The target is the zinc chelation protein SecC from Brevibacillus laterosporus: MLHKYIDLDLTWDNENYITTAHNIVKNMQADYKPDTIAAAINLWHKYAHATHPVIRKAGIIEASIEYSIATIMDIPITQAALASKYNVSAGTISKRVQDMLDNDWFTEQTTS

The starting binder is a 112-residue nanobody: EVQLVESGGGLVQAGGSLRLSCVASGIILSKQIMAWYRQPPGNERDWVATIIGTLTYYADSVKGRFTVSRDNAKNTLYLQMNSLEPEDTATYYCWDLLLKIWGQGTLVTVSS

This is the structural model for those sequences.
Amino acid sequence: MLHKYIDLDLTWDNENYITTAHNIVKNMQADYKPDTIAAAINLWHKYAHATHPVIRKAGIIEASIEYSIATIMDIPITQAALASKYNVSAGTISKRVQDMLDNDWFTEQTTS
Amino acid sequence: EVQLVESGGGLVQAGGSLRLSCVASGIILSKQIMAWYRQPPGNERDWVATIIGTLTYYADSVKGRFTVSRDNAKNTLYLQMNSLEPEDTATYYCWDLLLKIWGQGTLVTVSS
Repeated sequence: MLHKYIDLDLTWDNENYITTAHNIVKNMQADYKPDTIAAAINLWHKYAHATHPVIRKAGIIEASIEYSIATIMDIPITQAALASKYNVSAGTISKRVQDMLDNDWFTEQTTS
Repeated sequence: EVQLVESGGGLVQAGGSLRLSCVASGIILSKQIMAWYRQPPGNERDWVATIIGTLTYYADSVKGRFTVSRDNAKNTLYLQMNSLEPEDTATYYCWDLLLKIWGQGTLVTVSS
């Protein structure tokens, strides 16, 4: 069902963002409930739509989304554990997570 | 000065309903990652729900009974609590995840 959510229910600006969403499912499915993974995909979708990130290296977004959703849902996890899981530096994760959890990008459109 | 002020707590019979409010000042609440937590008497603080933009997340213990929402025009966060049980007795706090600011809390007592 998460395939269908990604491919049919959400609109993406870039095929690389779709690929990243499917990677999120693949990387989280062993350890997280489907509802948590759906929340991670939704967070990625909103972040990507608002900020149009350049994906330079696989794993950075995926690790950062996993950490961000775990923080939002009060699930214990460390950046060091995710650094090992995704083979990226903890510093890289930390910087991207800070950008993802900054409230400037996920504000709904309102009158200016 | 950022302030979060909870209200709407009180005594309610098991099976009843209650709506909590959290009025924010000094911030635009729709731009925040906001959460509800609760602290039962003599116990640790437990996560209840989180809202980011239009996305909502719930602890398993409250799914289907509690609904988090907000009114952007009133800068107010809500927690609708239905089908209350004595185990829901706690002081309820709203929380700004990024600013790490708690409200003062509102007591909910559910009698049998």

The site on SecC spans helices and loops. Its hydrophobic residues include Leu43, Ile69, Ile72, Met73, Leu101, Trp105 and Phe106, and its charged ones include Lys33, Asp35, Lys46 and Asp74. Numbering runs sequentially along each chain, without an antibody scheme.

Every structure here, like every gain, loss or tie, is a computational estimate rather than a measurement. Each mutant is built from and compared with the parent, the best design so far.

## Mutant 1: T50E

Is T50E affinity-enhancing, affinity-reducing or affinity-neutral? Prediction: strongly affinity-reducing.

The binder's Thr50, in CDR2, rests against target Ile72 and hydrogen-bonds to its backbone. With glutamate, no reliable binding pose emerges. A longer, charged side chain probably cannot reproduce that close fit.

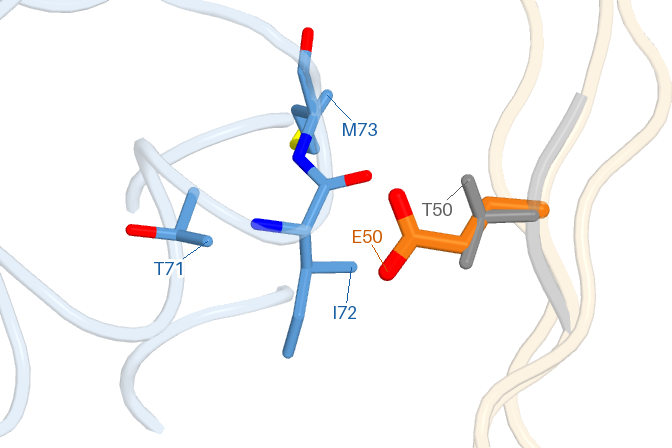
T50E on the parent's pose near target Ile72, with the old side chain gray, the new one orange and target residues blue. Dashes in these pictures mark polar contacts in a single prediction; some don't hold up in repeat predictions, and the text doesn't count them.

## Mutant 2: K31Y/L97V

Does K31Y/L97V reduce binding to the target? Prediction: yes, sharply.

In the parent, CDR1's Lys31 grazes target Phe106 and Thr107, while CDR3's Leu97 leans on target Thr71. The mutant cannot be placed with confidence, and neither replacement can be blamed alone.

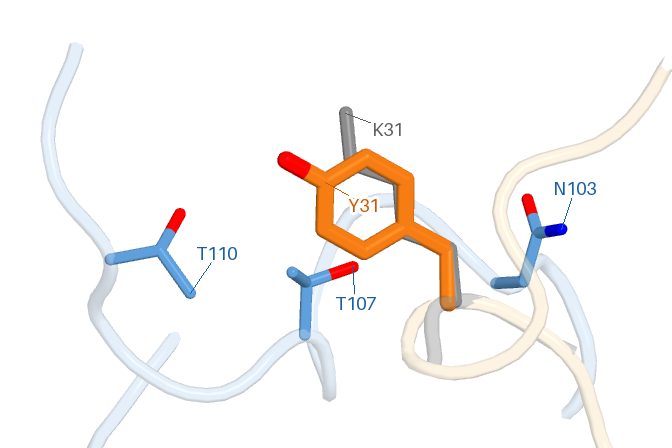
K31Y on the parent's pose, near target Asn103, Thr107 and Thr110.

## Mutant 3: G53N

Is G53N tolerated without loss of affinity? Prediction: yes, and affinity even improves.

Gly53 in CDR2 hardly reaches target Phe106. Asparagine lies against that ring, and binder Leu55 gains contact with target Leu43. Fuller coverage of this hydrophobic surface may explain the gain. This mutant becomes the parent.

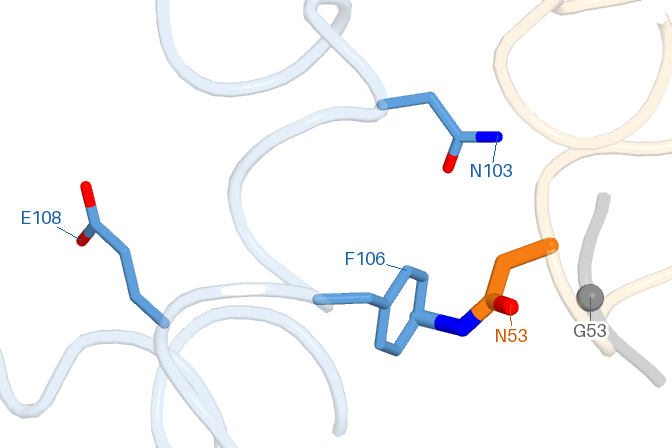
G53N beside target Asn103, Phe106 and Glu108.

## Mutant 4: N53Y/L97E

Does N53Y/L97E lower the binder's affinity? Prediction: yes, it lowers it.

Tyr53 keeps the contact with target Phe106 and reaches Lys46, but Glu97 only skims target Thr71. The binder shifts, losing its Tyr37 hydrogen bond to target Asp74 and its Leu55 contacts with target Leu43 and Lys46. Either replacement could be responsible.

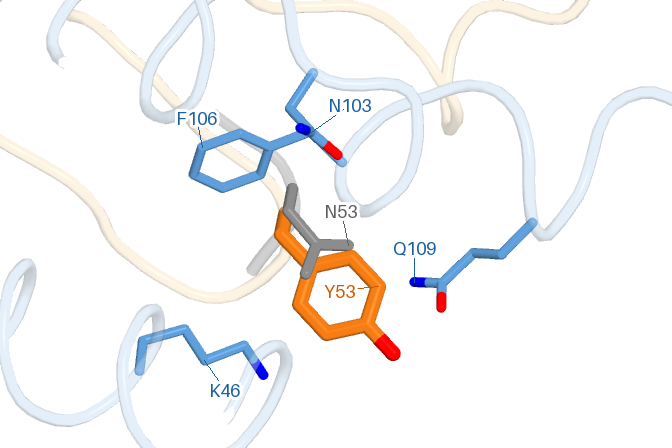
N53Y with target Lys46, Asn103 and Phe106.

## Mutant 5: I52L/T54D

Which label fits I52L/T54D: beneficial, detrimental or neutral? Prediction: beneficial.

In the parent's CDR2, Ile52 only brushes target Ile72, Met100 and Asn103, and Thr54 scarcely meets target Lys46. Now Leu52 sits against target Phe106, and the negative Asp54 forms a salt bridge with Lys46. Both plausibly help, and they are carried forward together.

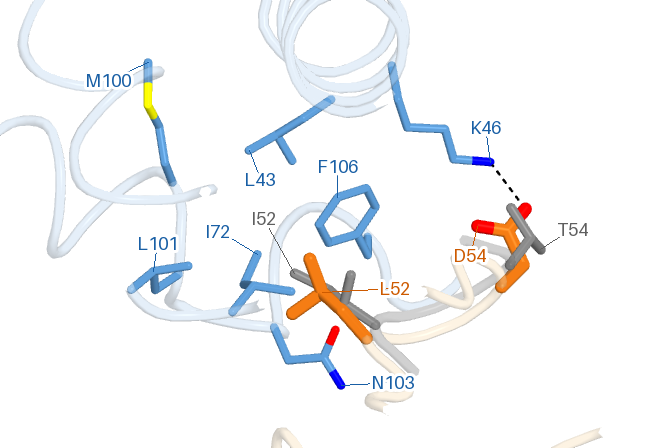
I52L/T54D among target Lys46, Ile72 and Phe106.

## Mutant 6: N53D/D54F

Does N53D/D54F count as affinity-enhancing, affinity-reducing or affinity-neutral? Prediction: affinity-reducing.

The salt bridge to target Lys46 moves from binder position 54 to 53, and Phe54 lies along the same lysine. However, Asn53's packing and backbone hydrogen bond with target Phe106 disappear. The new contacts apparently do not repay that loss.

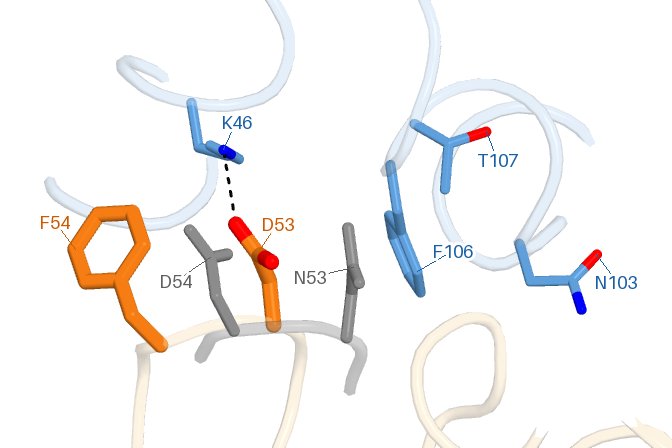
N53D/D54F near target Lys46 and Phe106.

## Mutant 7: Y57I

Does Y57I weaken binding? Prediction: yes, by a wide margin.

Tyr57 in CDR2 spans target Ala39, Ile69, Ile72 and Met73. Isoleucine retains only Ala39 and Met73. Hydrophobicity alone seems insufficient here without the reach of the broad ring.

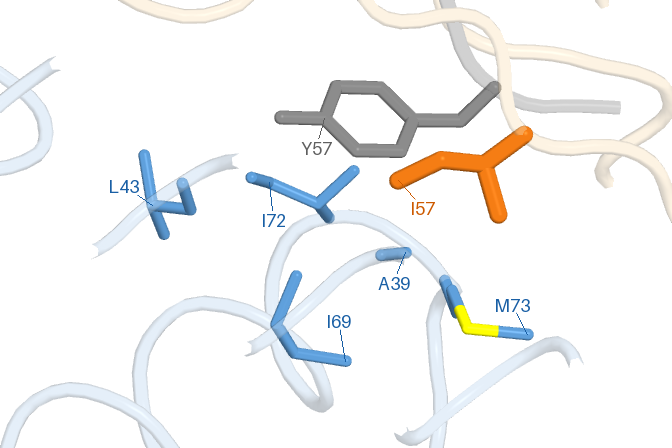
Y57I with target Ala39, Ile69, Ile72 and Met73.

## Mutant 8: L97S

Can the binder take L97S without losing affinity? Prediction: no, much affinity is lost.

Binder Leu97 rests on target Thr71, whereas serine finds no lasting partner and the pose moves. The leucine's nonpolar bulk may brace CDR3 in a way a small polar residue cannot.

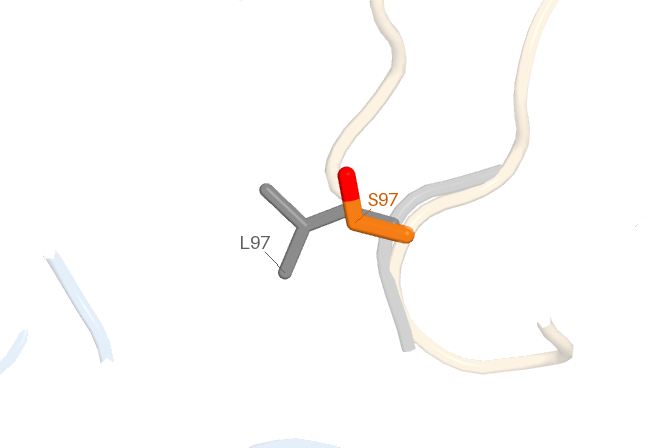
L97S, with the parent overlaid on the mutant's pose.

## Mutant 9: Y57M

Does Y57M reduce affinity for SecC? Prediction: yes, severely.

Methionine replaces the ring covering the target patch around Ile69 and Ile72, and no dependable pose results. As with isoleucine, the likely problem is shape: a flexible chain is a poor substitute for a rigid, flat surface.

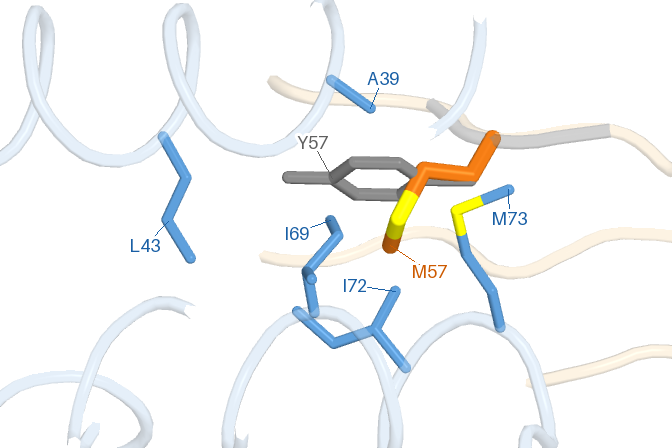
Y57M on the parent's pose, near target Ile69, Ile72 and Met73.

## Mutant 10: L55I

Is L55I beneficial, detrimental or neutral? Prediction: about neutral.

Binder Leu55 contacts target Leu43 and Lys46. Isoleucine keeps Lys46 and trades Leu43 for Phe106, while binder Asp54 loses its salt bridge. The new packing may offset the losses. The parent keeps leucine.

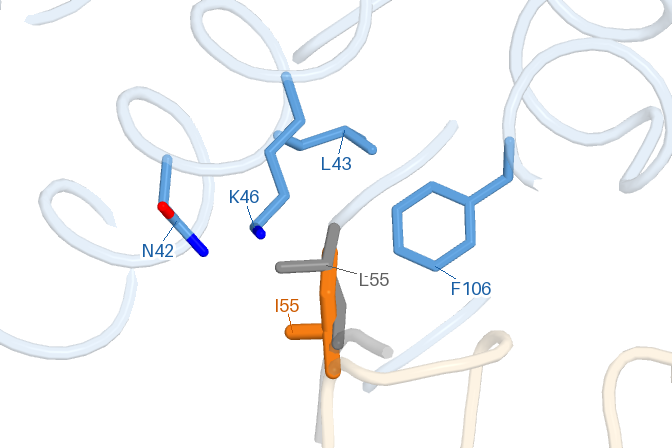
L55I among target Leu43, Lys46 and Phe106.

## Mutant 11: K31Y/N53H

Does K31Y/N53H enhance affinity, reduce it or leave it alone? Prediction: it leaves it about the same.

Where Lys31 grazes target Asn103 and Asp104, Tyr31 makes a backbone hydrogen bond to Asn103 and rests on Thr107. His53 stays against target Phe106 but lacks asparagine's hydrogen bond. These changes may cancel, and neither is kept.

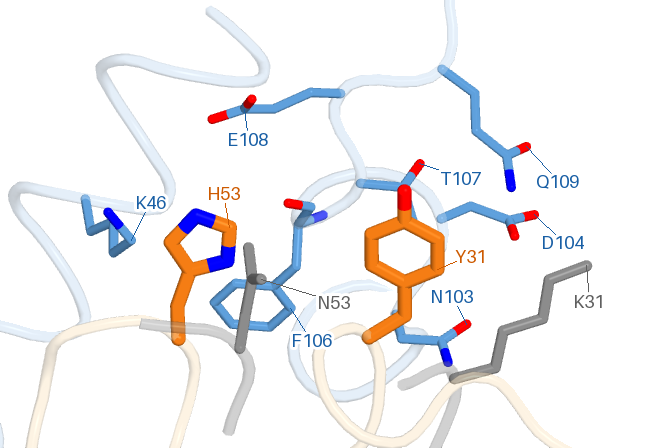
K31Y/N53H near target Asn103, Phe106 and Thr107.

## Mutant 12: N53V

Does N53V reduce binding? Prediction: no, binding roughly holds.

Valine still lies against target Phe106, although the hydrogen bond to its backbone goes, as does the one between binder Tyr37 and target Asp74. Neither bond appears essential in this setting. The parent is unchanged.

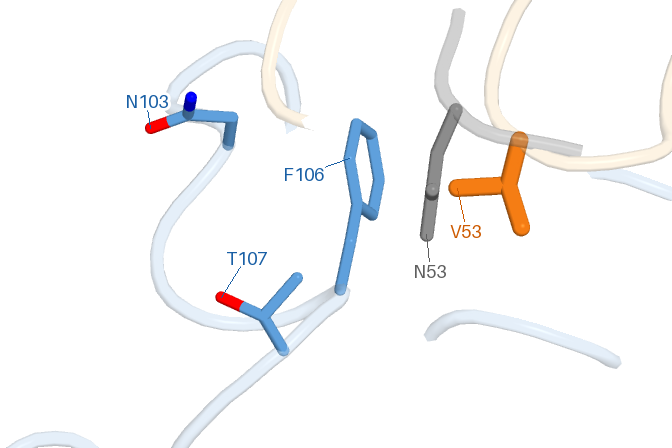
N53V beside target Asn103, Phe106 and Thr107.

## Mutant 13: I33R

Is I33R tolerated with affinity intact? Prediction: no, affinity falls steeply.

Ile33 in CDR1 makes a hydrophobic contact with target Leu101. Arginine touches Leu101 and Asp102, hydrogen-bonds to the target backbone from Leu101 to Asn103, and forms a salt bridge with Asp104. Meanwhile, binder Leu97 leaves target Thr71. That loss, plus the cost of stripping water from a charged group, may outweigh the added bonds.

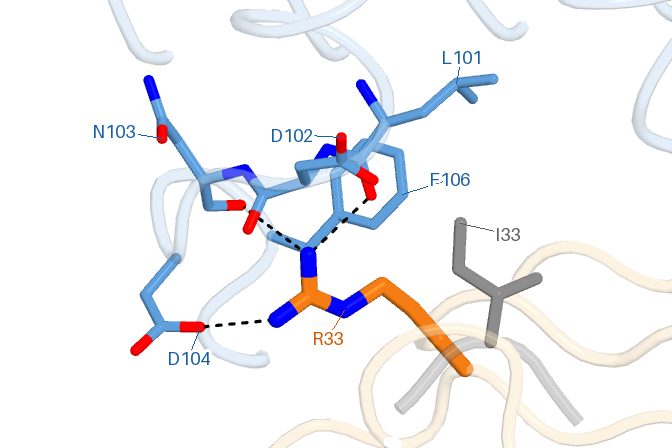
I33R with target Leu101, Asp102, Asn103 and Asp104.

## Mutant 14: Y57A

Does Y57A cost the binder affinity? Prediction: yes, a great deal.

Alanine leaves only a methyl group where tyrosine covers target Ala39, Ile69, Ile72 and Met73, and the binder has no convincing pose. Together with isoleucine and methionine, this suggests the patch needs the tyrosine's size and shape.

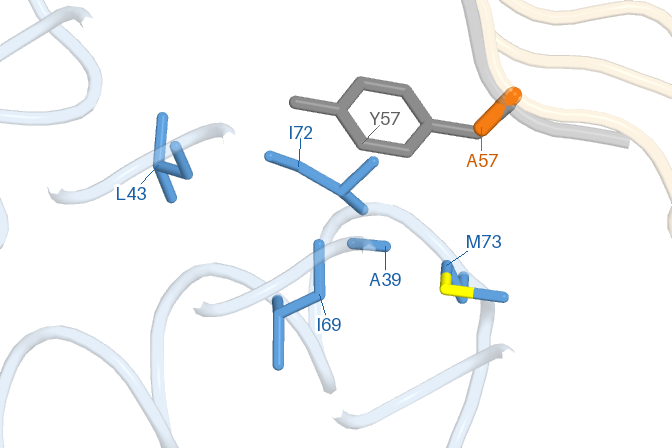
Y57A on the parent's pose, near target Ala39, Ile69 and Met73.

## Mutant 15: L52F

Should L52F be called beneficial, detrimental or neutral? Prediction: beneficial.

Binder Leu52 packs only against target Phe106. Phenylalanine keeps that contact and extends to Leu43, Leu101, Asn103 and Trp105. The larger ring seems to fill a mostly hydrophobic hollow that leucine leaves partly empty. This is the new parent.

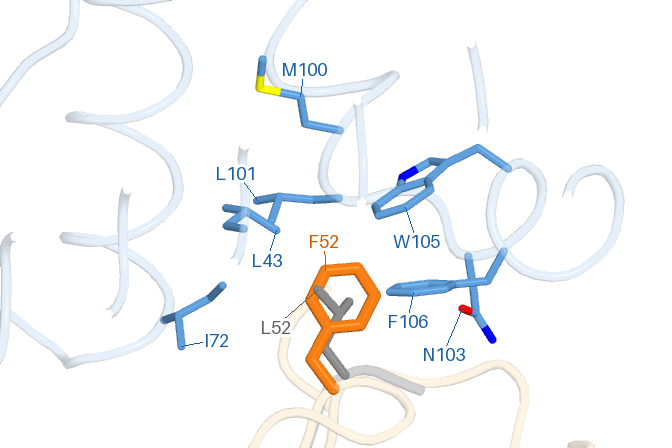
L52F among target Leu43, Leu101, Trp105 and Phe106.

## Mutant 16: N53G

Is N53G affinity-enhancing, affinity-reducing or affinity-neutral? Prediction: affinity-enhancing.

Restoring glycine gives up most of this position's contact with target Phe106. Binder Leu98 gains contact with target Asp102, while binder Ser30 loses a backbone hydrogen bond to target Asn103. These contacts do not clearly explain the gain. Perhaps asparagine helps beside the smaller Ile52 but becomes a constraint once Phe52 covers Phe106. Glycine is carried forward.

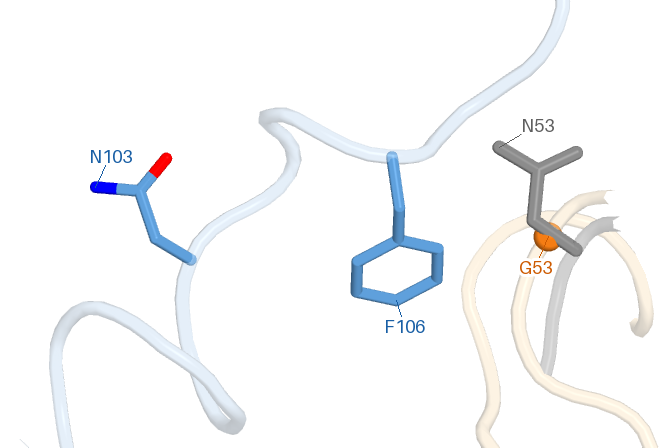
N53G beside target Asn103 and Phe106.

## Mutant 17: D54T

Does D54T weaken binding to SecC? Prediction: yes, it weakens it.

Threonine exchanges the salt bridge with target Lys46 for glancing contacts with Lys46, Gln109 and Thr110. This isolates position 54 and suggests that the aspartate contributes in its own right.

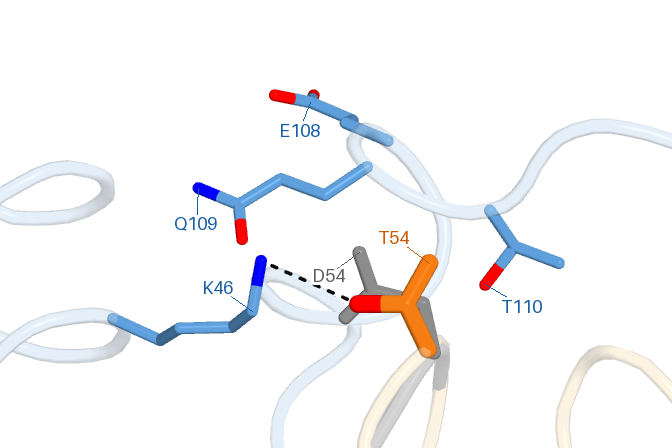
D54T near target Lys46, Gln109 and Thr110.

## Mutant 18: F52Y/L98F

Is F52Y/L98F tolerated without loss of affinity? Prediction: no, the loss is large.

The binder adopts a different pose. Tyr52 leaves the hydrophobic hollow for target Leu10, Asn42, His45 and Lys46, hydrogen-bonding to the last two. Phe98 keeps target Leu101 but swaps Asp102 for Asn103 and Phe106. The hollow may not accept a hydroxyl, though the bulkier CDR3 residue could also drive the move.

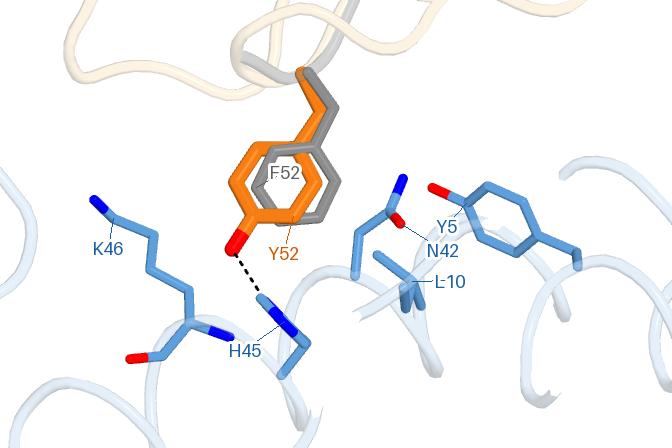
F52Y near target Leu10, Asn42, His45 and Lys46, with the parent overlaid on the mutant's pose.

## Mutant 19: D54W

Does D54W reduce the binder's affinity? Prediction: yes, it reduces it.

Tryptophan forfeits the salt bridge and merely brushes target Lys46, Phe106 and Gln109. Binder Lys31 also loses contact with target Thr107. Charge appears more useful than bulk here, so Asp54 stays.

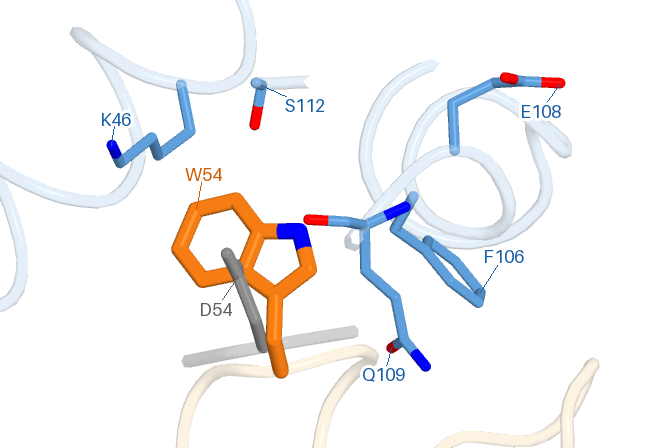
D54W near target Lys46, Phe106 and Gln109.

## What SecC wants from a binder

The best design is mutant 16, which differs from the start by I52F/T54D and is predicted to bind far better.

Its sequence is: EVQLVESGGGLVQAGGSLRLSCVASGIILSKQIMAWYRQPPGNERDWVATIFGDLTYYADSVKGRFTVSRDNAKNTLYLQMNSLEPEDTATYYCWDLLLKIWGQGTLVTVSS

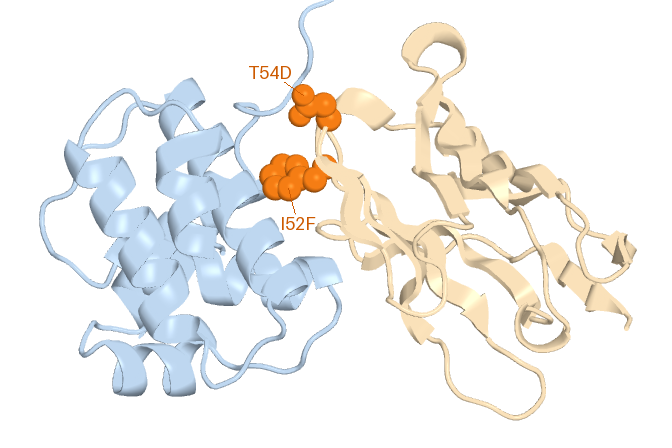
The final complex, with SecC pale blue, the binder pale orange and the I52F/T54D side chains as orange spheres.

The predictions favor a hydrophobic interface built around two aromatic residues in CDR2. Phe52 fits among target Leu43, Ile72, Leu101, Trp105 and Phe106, while Tyr57 covers target Ala39, Ile69, Ile72 and Met73. Nearby, they favor a compact Thr50 bonded to the target's Ile72 backbone, an acidic residue at 54 facing target Lys46, and glycine at 53 once Phe52 is present.

Nonpolar Ile33 and Leu97 appear to support this core against target Leu101 and Thr71, respectively. The modelled framework also takes part, though it goes untested: Tyr37 and Trp47 meet target Asp74, Asp60 pairs with target Lys33, and Lys63 with target Asp35.

The predictions argue against arginine at binder position 33, glutamate at 50, smaller nonaromatic residues at 57, a small polar residue at 97, and enlarging Phe52 and Leu98 together. Extra hydrogen bonds seem a poor trade when they disturb the existing packing.